The target is an MPN domain-containing protein from Gammaproteobacteria.

Target sequence: MTHNKTEQISLPRTLINQLLTHAQSGNGDEVCGFIASVSGEPIKTYPVPNIATPANKRFEMEPSAQIDAIKIMREQDEEIFAIYHSHPTSAAAPSQTDIAEFNYPGALCVIISLNIQGVLEIRAYRIIKNQVFEASIEAT

Starting binder sequence: NRELIIKLLRAYIIAQNAPDDEFDEAVEKYKGLKKEILSKIPADDPDEDILFLIDLIDDQIDKRMNQ

Here is the predicted structure of the unmutated complex.
């Protein structure tokens, strides 16, 4: 199955800290945004407002803010590496809604869980035709 | 139109990241969407965000095709 070839990605610790900081600012709601890369290397986040209703268990990136982020990425010669969102109370695994509504093949799906007692759990996935393939993360 | 912007954002991410064996189909779907949108744009007030996204997607496709 997928155990023979697990995709590995490297995330700088500064980027992981940005993800955690944003996730913690959500106050019980999911946060979301882009992770940008240069030459395939993830370098920073672009937070995007979550306009979902209810926002505590779903995310929907505000379209105008997505365009604003993409304009900046274009000016900086950056590419979209991943779409991220947070789970305030559940594990860092995609929900059925996450799987059904993730429609960006070729981008990673990064999930940050604010699990019990502030233990950070961050995981990355490819979601392809309703199948989920976890990528391993190495903090650097 | 918010719905069109979302469709174009999806098309951009696919154009940037689709596997090579899915890229040609993604480009053809985008070309159909682009033709439909351009046939319906009001001549007196074109949506700046839609035009920006079309330019962005065209540029991304050209980059991948012209290596």
């Amino acid at each position: 199955m997928t155990h023979n070839k697990t995709e590995q990605i490297s995330l700088p610790r500064t980027l992981i800290n940005q993800l955690l900081t944003h996730a913690q600012s959500g106050n019980g709601d999911e946060v979301c945004g882009f992770i940008a890369s240069v030459s395939g290397e993830p370098i920073k986040t672009y937070p995007v407002p979550n306009i979902a209703t209810p926002a505590n268990k779903r995310f929907e990136m505000e379209p105008s803010a997505q365009i604003d982020a993409i304009k900046i990425m274009r000016e900086q010669d950056e590419e979209i590496f991943a779409i991220y969102h947070s789970h305030p109370t559940s594990a860092a695994a995609p929900s059925q809604t996450d799987i059904a509504e993730f429609n960006y093949p070729g981008a990673l799906c990064v999930i940050i869980s604010l699990n019990i007692q502030g233990v950070l759990e961050i995981r990355a996935y490819r979601i392809i035709k309703n199948q989920v393939f976890e990528a391993s993360i190495e903090a650097t | 139109n918010r719905e069109l912007i979302i469709k174009l954002l999806r098309a951009y991410i696919i154009a940037q990241n689709a596997p090579d064996d899915e890229f040609d189909e993604a480009v053809e779907k985008y070309k159909g969407l682009k033709k439909e949108i351009l046939s319906k744009i009001p001549a007196d007030d074109p949506d700046e965000d839609i035009l920006f996204l079309i330019d962005l997607i065209d540029d991304q496709i050209d980059k991948r095709m012209n290596q």

Every structure and every effect on binding described here is predicted by computation, not measured.

What does D58E, in the binder's third helix, do to the starting design? It ranks better and becomes the running best. Neither acid touches the target consistently, so the effect may be indirect: glutamate generally suits helices better than aspartate. In the first helix, binder L9 gains target P63 and I67, and binder I13 gains target F34, while binder I5 and N17 lose contacts.

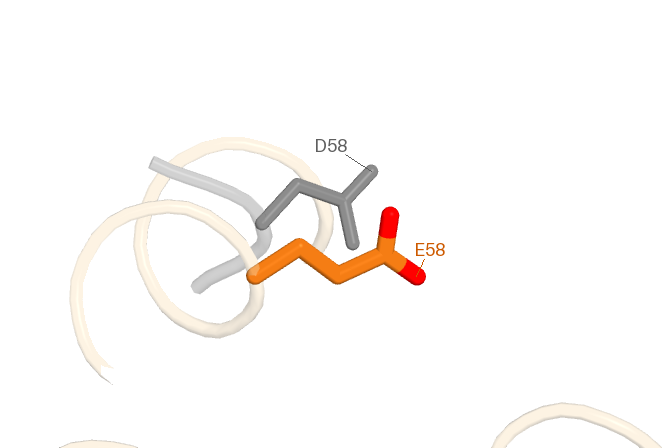
D58E, with no target residue near enough to draw; close-ups show old side chains in gray, new ones in orange and target residues in blue. In every panel, a dashed line is a polar contact in that particular model; the text goes by what most predictions agree on, which may be fewer bonds.

How does the binder fare with Q16H and L53Y? Far worse, and both edits are dropped. Binder Q16 lay against target E79 and I80, hydrogen-bonding to the I80 backbone, while binder L53 met target I67. The new design cannot be placed reliably on the target. Either ring might fit poorly, but their effects cannot be separated.

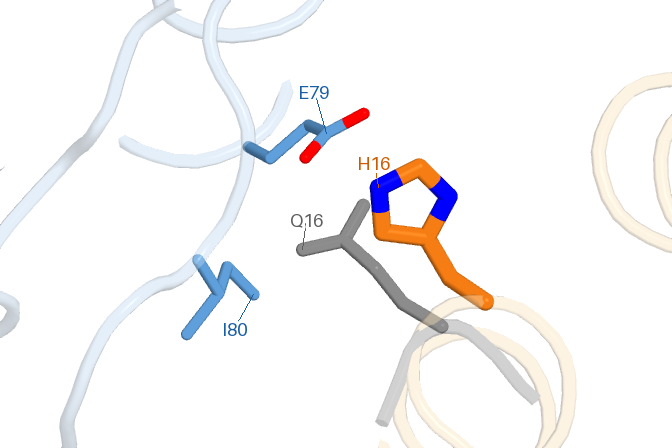
Q16H beside target E79 and I80.

What about E22Y, in a loop, with F52I, in the third helix? The design ranks about level with the running best, which stays. Binder Y22 reaches target P105, whereas the smaller I52 keeps target K71 but gives up I67 and I70. A gain may offset a loss, or both may matter little.

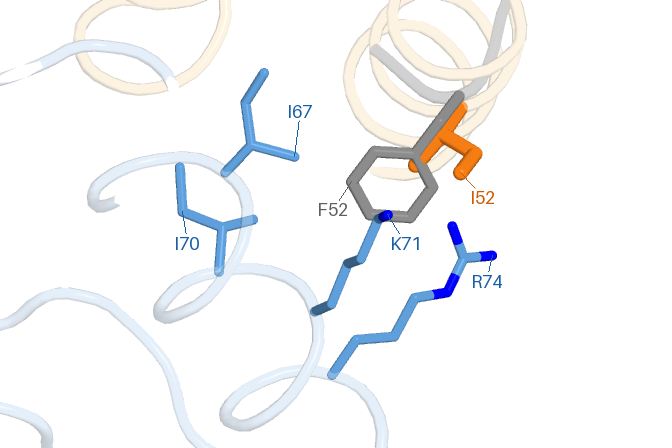
F52I with target I67, I70, K71 and R74.

Does L9I change the ranking? Not appreciably, so leucine stays. The binder's isoleucine keeps target Q66 and I67 and lets go of P63, while binder I5 regains target I67. Either hydrophobic shape appears to serve here.

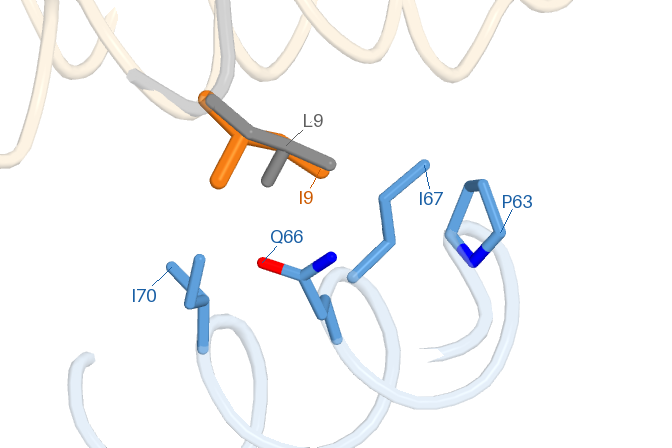
L9I with target P63, Q66, I67 and I70.

Where do R10K and D59T leave the design? It ranks about the same, and neither is kept. Binder K10 loses target N103 but still rests against Y104. Binder T59 gives up the aspartate's salt bridge to target R74, which suggests that this charge pair is dispensable.

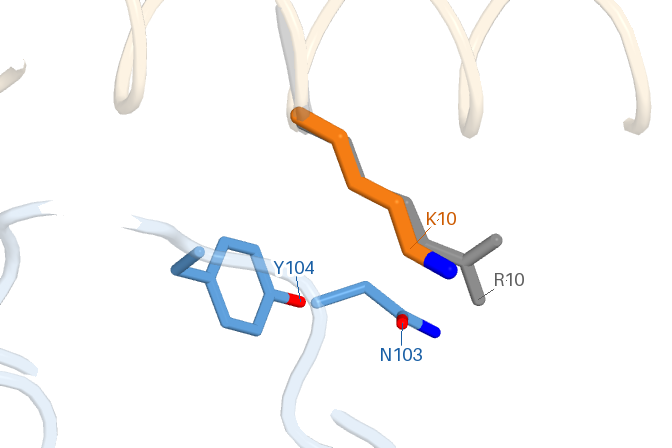
R10K near target N103 and Y104.

What happens with R10P and N17T, both in the first helix? The design ranks worse and is set aside. Binder P10 keeps target Y104 but loses N103, and binder I14 slips off Y104. Binder T17 adds target G106 to the asparagine's contact with A107. Proline is a plausible culprit, since it lacks the backbone hydrogen that helps hold a helix together, though it is not tested alone.

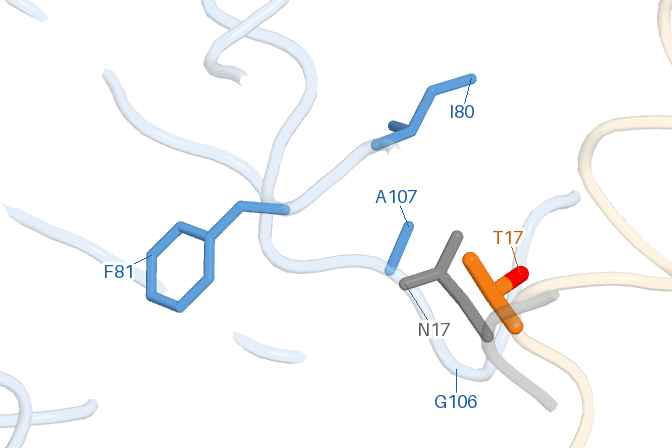
N17T with target I80, F81, G106 and A107.

How much does D55S matter? The ranking hardly moves, and aspartate stays. Binder D55 formed a salt bridge with target R74, which serine only grazes. This bridge seems to add little, at least while binder D59 remains.

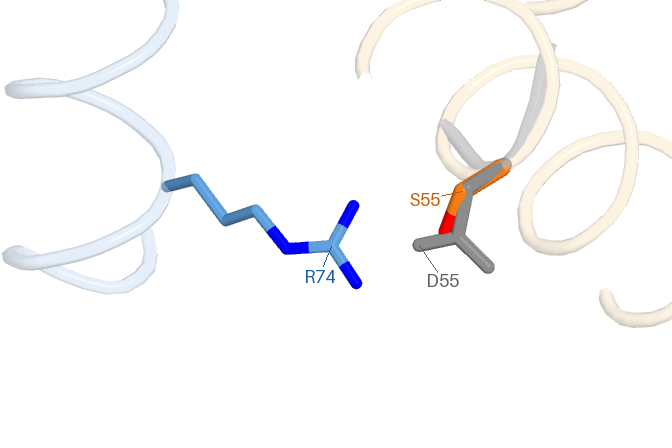
D55S beside target R74.

What comes of pairing N17T with K63R? The design ranks better, and both edits enter the running best. Binder T17 touches target I80, G106 and A107, where asparagine met only A107, and binder P19 and E22 settle against target P105. Binder R63 brings a like charge near target R74, normally unfavorable, although binder Q60 gains a hydrogen bond to R74. Threonine's snugger fit may explain the gain, and would point to proline in the earlier pairing, but neither edit is isolated.

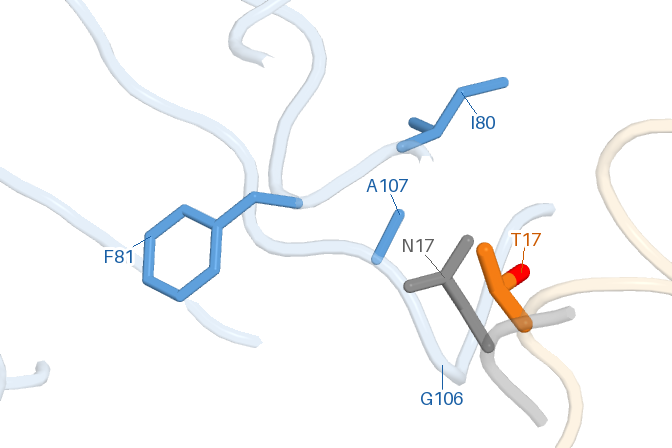
N17T among target I80, F81, G106 and A107.

Does K31Y, in the second helix, make a difference? It ranks about level and is not adopted. Neither side chain makes lasting contact with the target, so the ring apparently has nothing to add there.

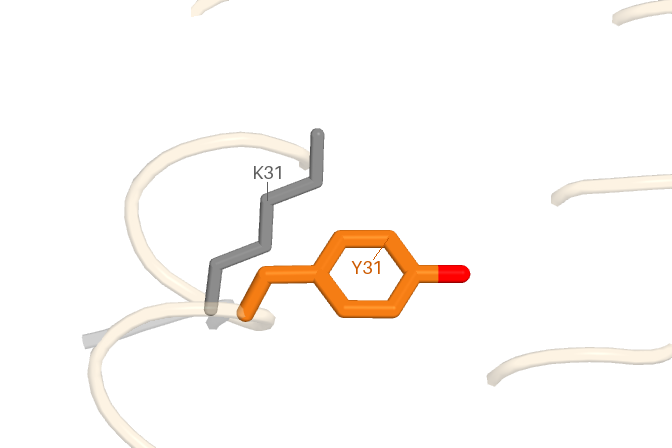
K31Y, with no target residue close enough to draw.

How do the loop edits P19D and E22Y fare together? They leave the ranking much as it was and are not kept. Binder D19 trades target P105 and G106 for R126, while binder Y22 spreads over target P105, G106 and I128. The loop seems able to meet this surface in different ways.

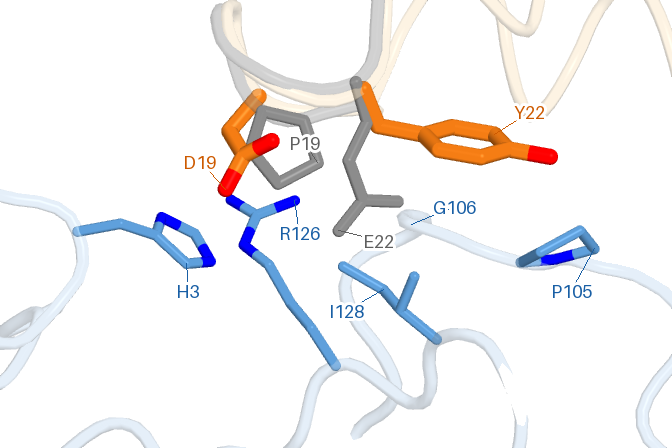
P19D and E22Y near target P105, G106, R126 and I128, with the old binder overlaid on the new pose.

What is the effect of I5V with R63E? The design ranks much the same, so the running best stands. At binder position 5, either residue merely brushes target P63 and I67. Binder E63 removes the like charge near target R74 but scarcely reaches it, suggesting that charge here matters little.

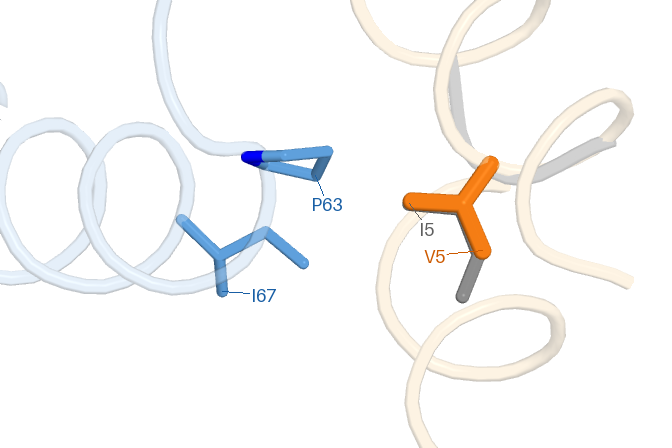
I5V near target P63 and I67.

Where do Q16W and T17Y put the design? It ranks far worse, and both are discarded. Binder W16 still touches target E79 but loses the hydrogen bond to the I80 backbone. Binder Y17 bonds to that backbone instead, yet loses target A107, and binder I13 comes away from target F34 and I83. The bulky rings probably keep the helix from seating closely.

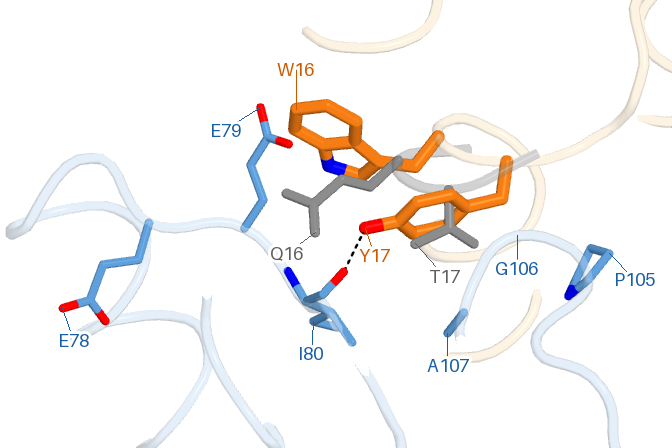
Q16W and T17Y with target E79, I80, G106 and A107.

What follows from I6V and R10Q? The ranking is essentially unchanged, and neither carries forward. The shorter binder V6 only skims target P63, against which isoleucine rested. Binder Q10 still meets target Y104, so that contact does not appear to need a positive charge.

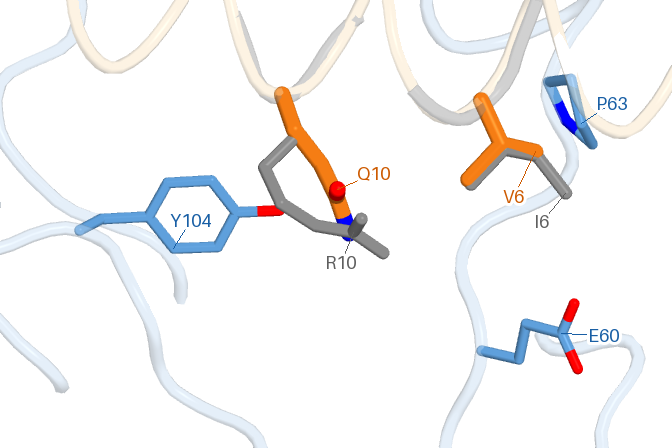
I6V and R10Q with target E60, P63 and Y104.

How does A18P, just past the first helix, turn out? It ranks far worse, so alanine stays. Binder A18 only grazed target G106, and proline makes no lasting contact. Binder T17 loses target A107, and binder Q60 its bond to target R74. These modest changes hardly explain so large a drop; proline may distort the backbone where the helix ends.

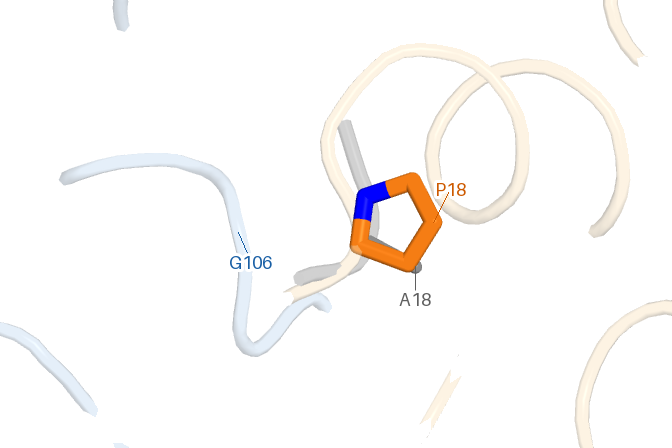
A18P near target G106.

What do Y12K and I13V do? The design ranks far worse and is dropped. Binder Y12 lay against target I70 and hydrogen-bonded to R74, whereas lysine touches I80 instead. Binder I13 reached target F34, I80, I83 and Y104, of which valine keeps only Y104. Lost hydrophobic packing is the likely cause, though either edit could be responsible.

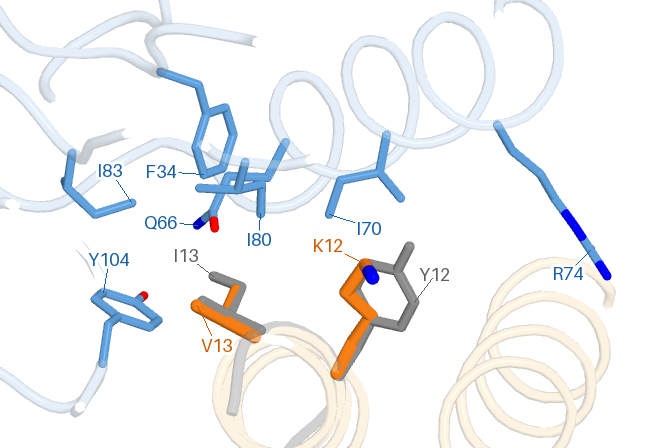
Y12K and I13V with target F34, I70, R74, I80, I83 and Y104.

What is the result of R2Q with Q16L? Far worse than the running best is where it ranks, and neither edit is kept. Binder Q2 exchanges a salt bridge with target E60 for contact with P63. Binder L16 touches target I80, but its side chain cannot hydrogen-bond to that backbone. Every design replacing binder Q16 so far ranks far worse, which implicates the glutamine, although each also carries another edit.

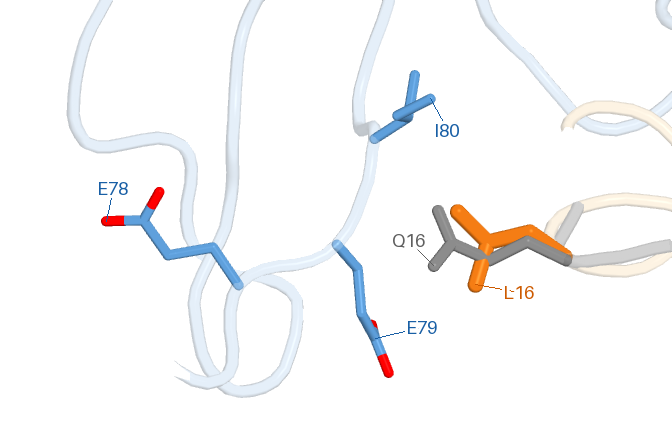
Q16L with target E78, E79 and I80.

How do R10K and R63K compare with the running best? They rank about even with it, and the arginines stay. Binder K10 preserves the contact with target Y104. Binder K63 forms a salt bridge with target E79, while binder Q60 loses its bond to target R74. Again, these outlying polar contacts seem to carry little weight.

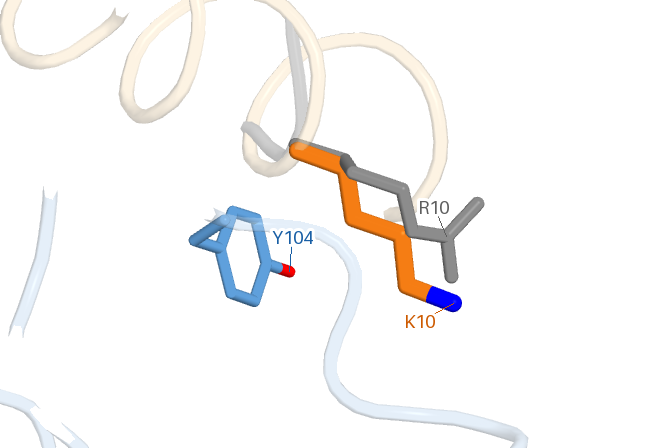
R10K beside target Y104.

What happens when I14L joins L56A? The design ranks better, and both edits pass into the running best. Binder L14 still meets target Y104 and binder A56 still meets target R74, while binder F52 gains target I70. With some contacts lost elsewhere, the interface offers no clear explanation. Leucine and alanine both favor helices, and alanine may leave more room for F52, but neither edit can take the credit alone.

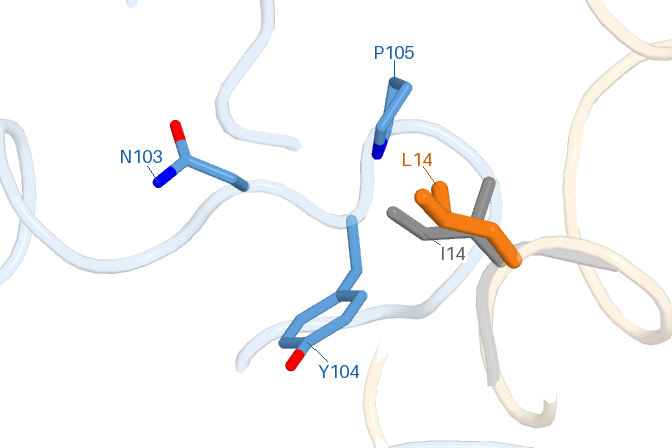
I14L with target N103, Y104 and P105.

How does the design rank with I13Q and E22L? Worse, so both are left out. Binder Q13 hydrogen-bonds to target Q66 and keeps I80 and Y104, but loses F34 and I83. Binder L22 rests on target P105, as tyrosine did in designs that ranked level. The likelier cause is therefore the polar amide in a hydrophobic pocket, consistent with the earlier design containing I13V.

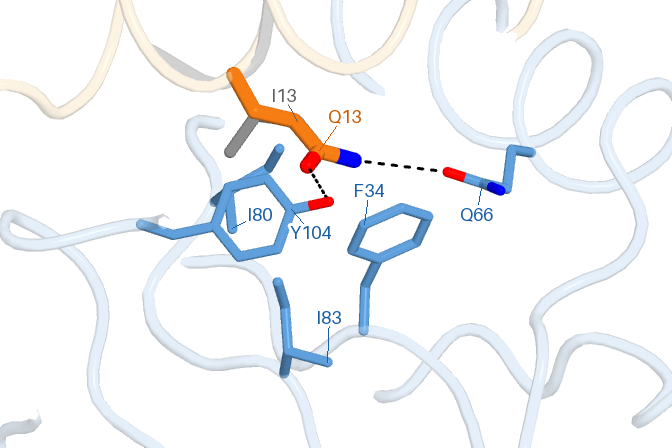
I13Q with target F34, Q66, I80, I83 and Y104.

The best design overall carries I14L, N17T, L56A, D58E and K63R. It ranks far better than the starting design, and its interface is predicted with confidence.

Final binder sequence: NRELIIKLLRAYILAQTAPDDEFDEAVEKYKGLKKEILSKIPADDPDEDILFLIDAIEDQIDRRMNQ

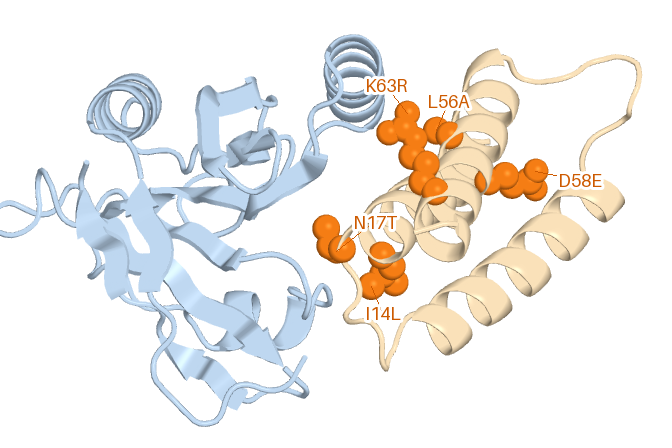
The final complex, with the target in pale blue, the binder in pale orange and side chains that differ from the start as orange spheres.

The predictions favor a closely seated first helix, with isoleucine at binder position 13 filling the pocket of target F34, I80, I83 and Y104, and glutamine at 16 hydrogen-bonding to the target I80 backbone. The best design flanks these with tyrosine at 12 against target I70, leucine at 14 against target Y104 and a compact threonine at 17 beside target G106 and A107. Binder L9, F52 and L53 cover the target helix from P63 to R74 with hydrophobic side chains, and alanine suffices at binder position 56. Much of this evidence comes from paired edits.

The predictions are largely indifferent to individual salt bridges with target R74 and to the long polar residue chosen at binder position 10 or 63. They disfavor proline at binder position 18 and probably 10, smaller or polar residues at 13, replacements for binder Q16, and bulky rings at 16 and 17 together.